Designing a minibinder against a Marinomonas outer membrane protein

The target is a TIGR04219 family outer membrane beta-barrel protein from Marinomonas. The binding site spans its largely hydrophobic N-terminal helix and a neighboring patch of strands bearing both greasy and acidic side chains.

The target sequence is: MKSIKTAFALSTVLLASAAHADFLGANAEAGFFDGDDGSATYASVDVQHPIPLIPNARLDVWDFESDPSGTEISHLDLTGYYGVGLLWLGIEGGITLRNLDITRGNTEESESIPMLFLSASLGIPGTGITLAAESKNISSFSDVTITDQSFKVQYQPLPIVGVEVGYRSIDQKTKVFGNYDYDGYFVGVTIDI

The starting design, an 84-residue minibinder, is: DHMTKEQRPQVRLMANIFTVFSIVTGEPKLNEILALLKRIRHAARRGDFDEVIRLIDQIIPLASDRNKPYFRKFKKVVEEMKNQ

Computed backbone of the complex, before any changes:
Amino acid sequence: MKSIKTAFALSTVLLASAAHADFLGANAEAGFFDGDDGSATYASVDVQHPIPLIPNARLDVWDFESDPSGTEISHLDLTGYYGVGLLWLGIEGGITLRNLDITRGNTEESESIPMLFLSASLGIPGTGITLAAESKNISSFSDVTITDQSFKVQYQPLPIVGVEVGYRSIDQKTKVFGNYDYDGYFVGVTIDI
Amino acid sequence: DHMTKEQRPQVRLMANIFTVFSIVTGEPKLNEILALLKRIRHAARRGDFDEVIRLIDQIIPLASDRNKPYFRKFKKVVEEMKNQ
């Protein structure tokens, strides 16, 4: 990011979310994705509940544009999940409901798709570094198949603010959109409340 | 009146952040605000500062009193980008 104005806007919204928050644990992320065939921007908020029987929730927005065609693909994901941690290792599982929206010129089509959510993370002690992998997938649900996988390294040397870099691979075969697959790298900032 | 290639994703990112913000804070006119934010992302892809600003102006009266200042700040940041 080269614009102070973008960092200011991001900081403003993240601080406002914290000011509204009555959460015991929250993490927000926002950043950019750069792939061979296009680019995306993303933002997310993740809220973890300390009581094990109450599910955690995550909301993700993803906004991709294809360079060759100008096709726009957007996700609004709501994930409910449970997790367990053992020392530095975390494992999570749940369900994601994705509202998938595609725009081609003046045509807009959308579809809502449930997926299995799985995640694993590993904190490296004393470093502020966390490795994380996640998968959102569904096979043959009403002729829809999605494989959406990512891996990231998060570095948080300060108590609240960190950065992340990672790789994401998305393969989406849907009834209304056909096949879209792409992959690339992302960079972003994180706020841990 | 036209965003650079570097400015367009910044405005799109801000729109994504405000989408998450509107959902998490429970805006009472959420569907209307989300539709306008989607149109902002489309306008930003075309590089159209004036349309983005116009759309933010339509969001502000719909936003809750608590959140109006944040949408005004969004507009101000976009205006400052336009005048650079």

Nothing here is measured in an assay: every structure and every effect on binding is a model's prediction. Each trial makes one edit to the binder and is compared with the best design so far.

How does Y70H, in the binder's fourth helix, compare with the starting design? It is predicted to bind more weakly. Neither tyrosine nor histidine keeps a steady hold on the target here. Binder H42 loses its contact with target T103, but the contacts offer no clear explanation.

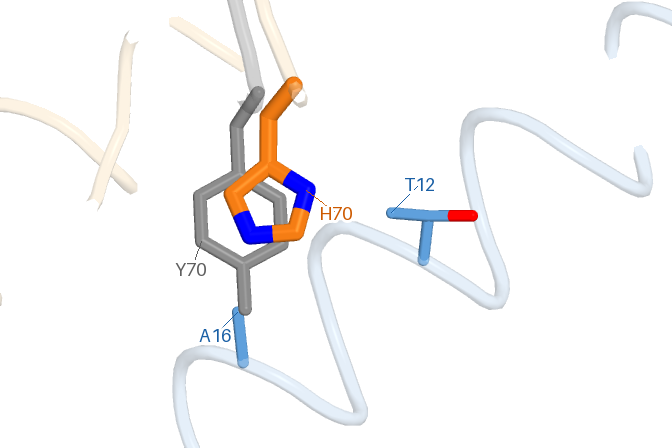
Y70H near target T12 and A16, with the old side chain gray, the new one orange and target residues blue. Throughout, dashed lines are the polar contacts of just the one model drawn; the text goes by what most predictions agree on, which may be fewer bonds.

Does P9M, in the first helix, leave the target more firmly bound? Yes, more firmly, in the model. Proline touches only target F32, while methionine also reaches S39 and T41. Its long, flexible side chain probably covers more of the strand surface. P9M is carried forward.

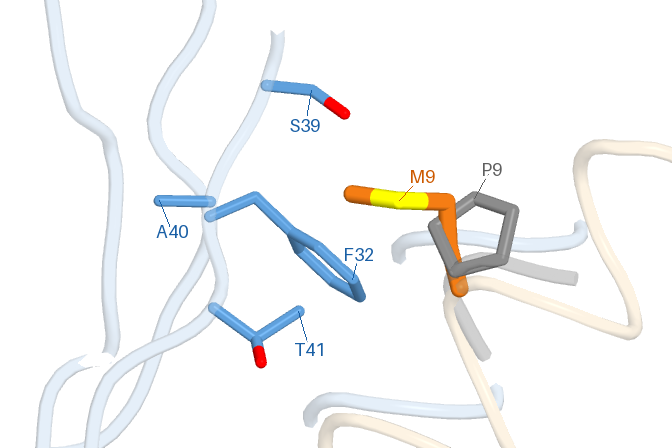
P9M with target F32, S39 and T41.

Does L13H, one turn along that helix, weaken the interaction? Yes, the predicted loss is large. Leucine rests against target F32 and T41, and histidine keeps both and adds A30. A polar ring may be costly to bury in this patch, however much it touches.

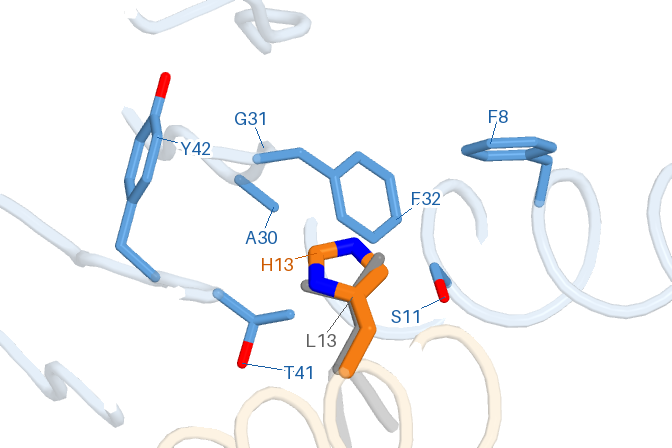
L13H with target A30, F32 and T41.

Does binding drop with I17L, also in the first helix? Yes, computed binding drops. Isoleucine contacts target S11, L14, L15 and A30. Leucine keeps L14 and A30 but trades the others for L10, V13 and A43. The two are equally large and greasy, so shape seems to matter where the target's helix meets its strands.

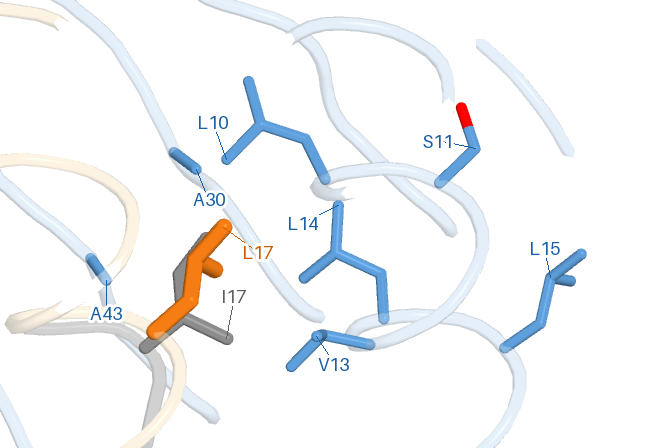
I17L with target S11, L14, L15, A30 and A43.

Is N16M, next door, bad news for binding? Yes, predicted binding suffers. Asparagine hydrogen-bonds to target T41, including its backbone, and touches V61. Methionine replaces those bonds with packing against T41, V61, W62 and D63, while binder R12 loses its salt bridge to target D63. The longer side chain may crowd this spot.

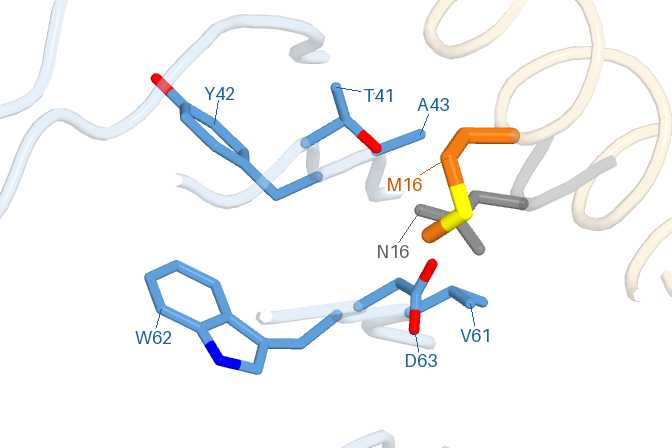
N16M with target T41, V61, W62 and D63.

How does L13I compare with the best design so far? Its modelled binding is about the same. Isoleucine keeps target T41 and touches G31 in place of F32, and the salt bridge from binder R12 to target E65 disappears. The position appears to accept either aliphatic shape, and leucine stays.

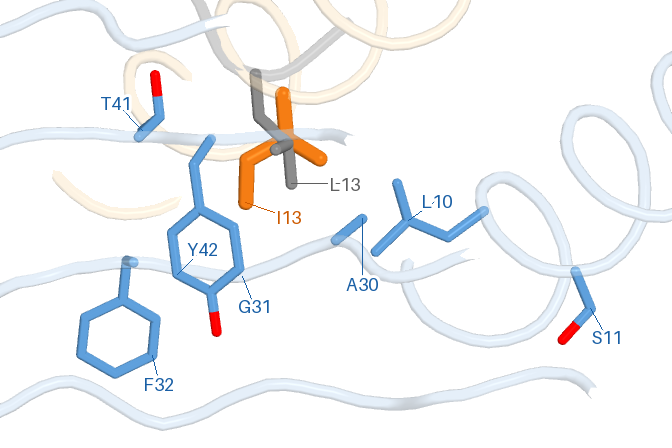
L13I with target G31, F32 and T41.

Does R45F, in the second helix, give a firmer hold? No, the predicted hold is looser. Arginine forms salt bridges with target E65 and E72 and a hydrogen bond to the backbone of G70. Phenylalanine lies against all three, plus T71, but cannot make those bonds. This acidic patch likely prefers a positive partner.

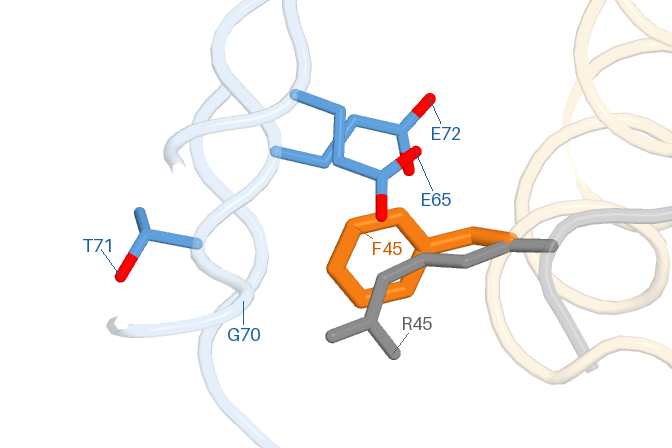
R45F with target E65, G70, T71 and E72.

Does V20Y, back in the first helix, weaken the interaction? Yes, sharply, according to the model. Valine nestles among target A43, V45, L59 and V61. Tyrosine loses A43 and V61 and extends to L15 and A18, hydrogen-bonding to the L15 backbone. The ring is probably too big for the hollow that valine fills.

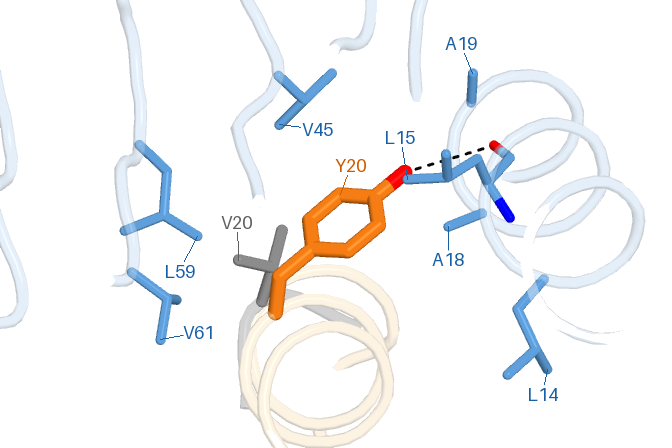
V20Y with target L15, A18, V45, L59 and V61.

Does binding fall with M9I? Yes, it is expected to fall. Methionine spans target F32, S39 and T41, whereas isoleucine touches only F32, as proline did. Binder L13 also loses touch with that phenylalanine. Being hydrophobic is apparently not enough here without reach.

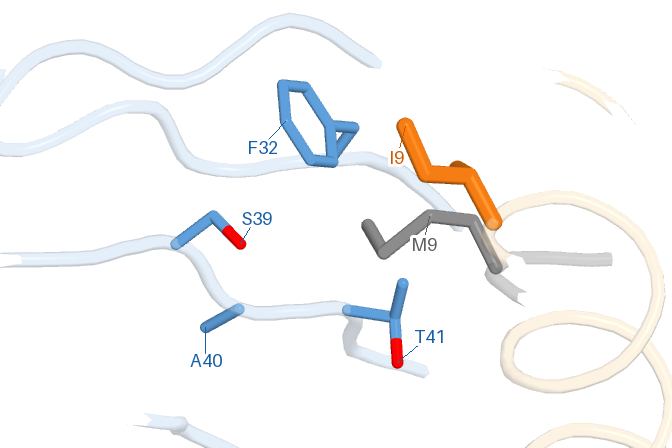
M9I with target F32, S39 and T41.

Is R45L bad news for the interface? Yes, computed binding weakens. Leucine retains only a touch on target E65, giving up arginine's salt bridges to E65 and E72 and its hydrogen bond to G70. Together with the phenylalanine result, this suggests that greasy packing cannot replace those polar bonds.

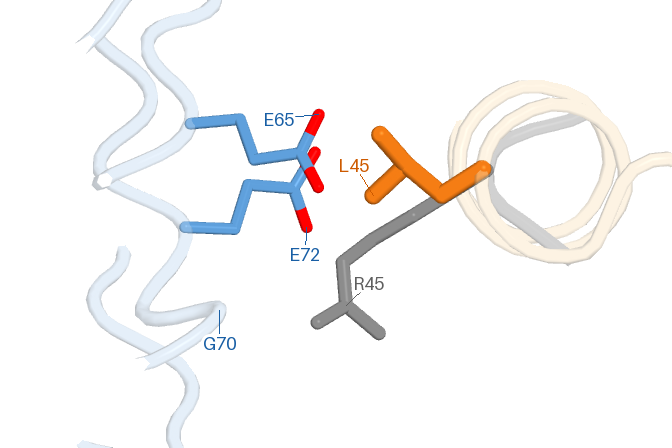
R45L with target E65, G70 and E72.

How does F21K, in the first helix, compare with the best design so far? It is predicted to bind more tightly. Phenylalanine touches only target A18, while lysine lies along L14, S17 and A18. Binder Q10 also gains hydrogen bonds to target S11 and the A7 backbone. Lysine forms no salt bridge, so its flexible stem may simply fit the target's helix better. F21K joins P9M.

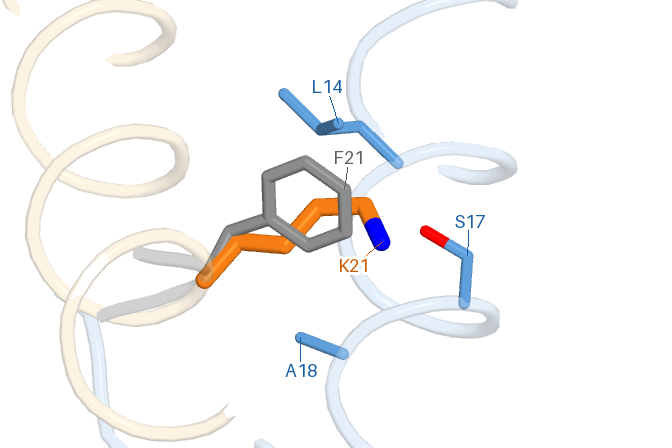
F21K with target L14, S17 and A18.

Does I23Y, further along the same helix, bind the target more firmly? No, less firmly, in the model. Both side chains sit against target L59 and L76, so the larger, more polar tyrosine finds no new partner. These leucines may prefer an aliphatic neighbor, though the contacts do not settle it.

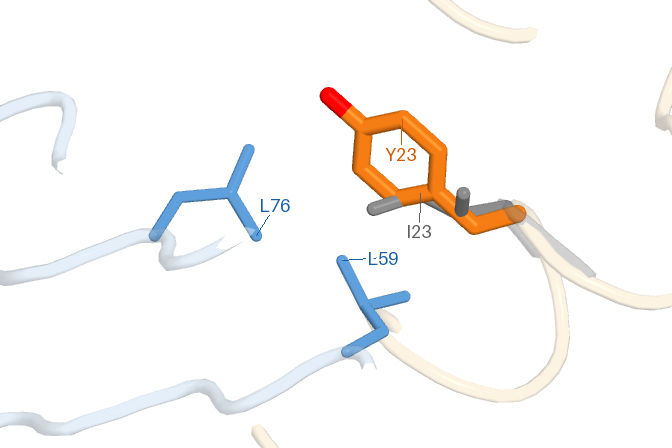
I23Y with target L59 and L76.

Does K73L, in the fourth helix, weaken the interaction? No, the predicted interaction is essentially unaffected. Lysine and leucine both touch target L10, and lysine's carbon stem presumably does that job as well as leucine does. The edit is not kept.

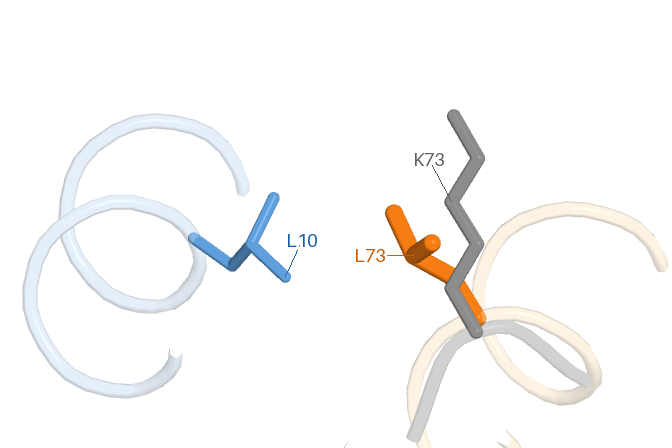
K73L with target L10.

Does binding drop with N16V? No, computed binding climbs. Valine gives up asparagine's hydrogen bonds to target T41 and packs against T41, Y42 and V61, while binder R12 gains a backbone hydrogen bond to target T41. Given methionine's showing, the likely advantage is a side chain that is compact as well as nonpolar. N16V is carried forward with P9M and F21K.

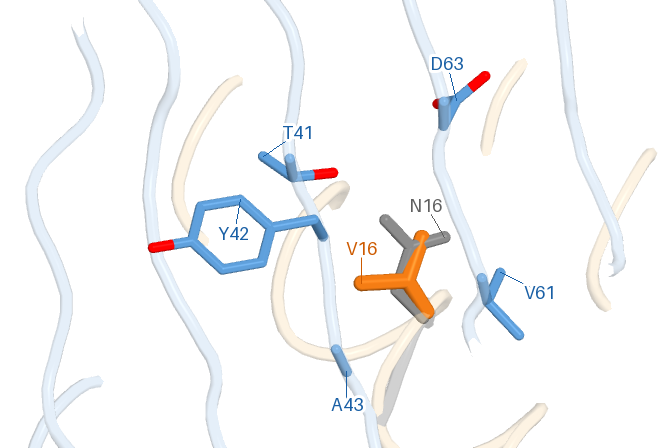
N16V with target T41, Y42 and V61.

Is T19W, one turn further on, bad news? Yes, predicted binding suffers badly. Threonine touches target V61, but tryptophan finds no steady partner. The binder shifts position, and its Q7 and Q10 lose their contacts with target I4 and A7. There is probably no room for so large a ring in the earlier arrangement.

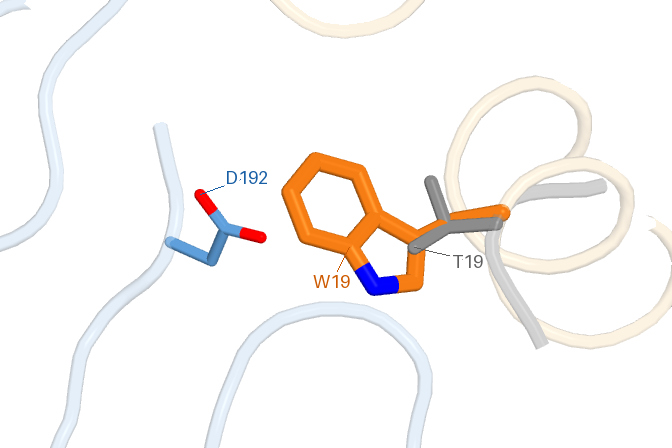
T19W near target D192, with the old binder laid onto the new pose.

How does K73L compare now that the design carries N16V? Modelled binding is again about the same. Either side chain still contacts target L10, suggesting that the charge matters little here. Lysine stays.

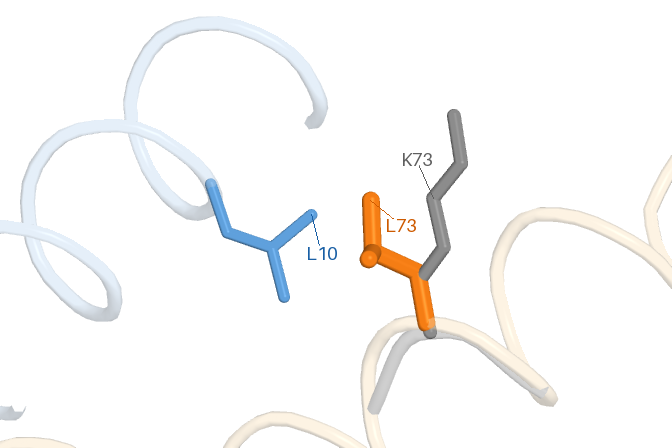
K73L with target L10, in the design carrying N16V.

Does V16E leave the target more firmly held? No, the predicted hold is far weaker. Valine sits against target T41, Y42 and V61, but with glutamate the model cannot place the binder reliably, so no new contacts can be read. Burying a longer, charged side chain there is plausibly costly.

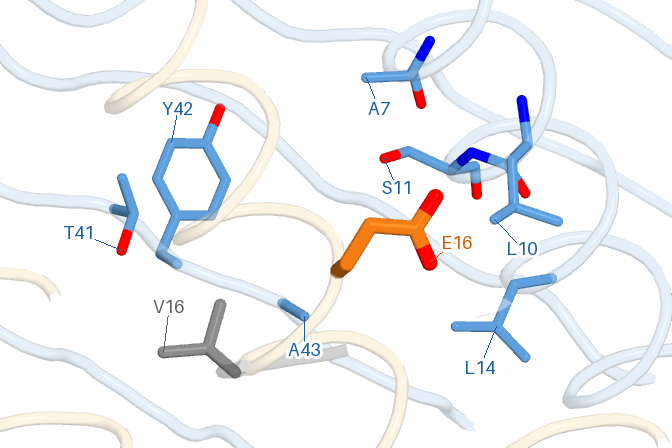
V16E near target T41, Y42 and A43, with the variant laid onto the earlier design's pose.

Does K21E weaken the interaction? Yes, computed binding falls steeply. Lysine lies against target L14 and A18. With glutamate the binder moves, leaving this residue just grazing target L86 and L87, and binder Q7 and Q10 let go of the target's helix. A shorter, negative side chain seems unsuitable, although the contacts do not show why.

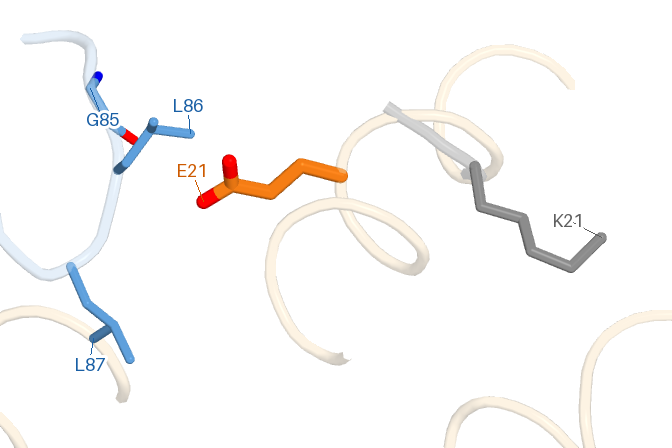
K21E near target L86 and L87, with the old binder laid onto the new pose.

The best design overall is P9M+N16V+F21K. It is predicted to bind far better than the starting design, with a confidently modelled interface.

Its sequence is: DHMTKEQRMQVRLMAVIFTVKSIVTGEPKLNEILALLKRIRHAARRGDFDEVIRLIDQIIPLASDRNKPYFRKFKKVVEEMKNQ

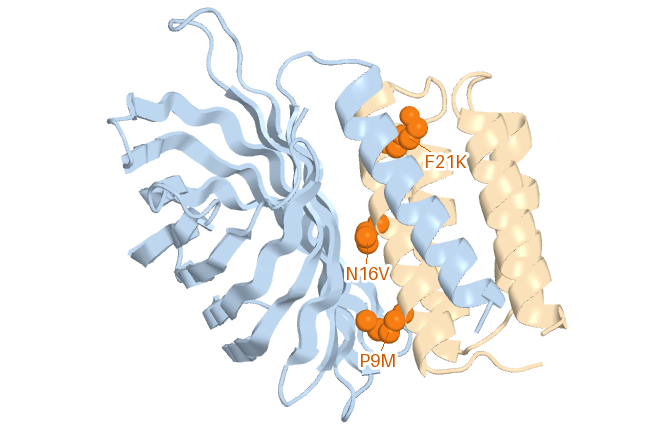
The final complex, with the target pale blue, the binder pale orange and the side chains that differ from the start as orange spheres.

The predictions favor a binder whose first helix fits closely against both the target's strands and its N-terminal helix. On that binder helix, they prefer a long, flexible methionine at 9, leucine or isoleucine at 13, compact valines at 16 and 20, isoleucines at 17 and 23, a small threonine at 19 and lysine at 21. In the second helix, they favor arginine at 45, facing the target's glutamates. Binder R12, K38 and R41 also form modelled salt bridges, though no trial edits them. Binder position 73 takes lysine or leucine equally, and 70 does better with tyrosine, which touches target L14 and S17 in the final model.

The predictions argue against bulky rings at binder positions 19, 20 and 23, histidine at 13, long side chains at 16, glutamate at 16 or 21, and greasy replacements at 45. What they favor throughout is a side chain whose size and chemistry match its spot, even over one that touches more of the target.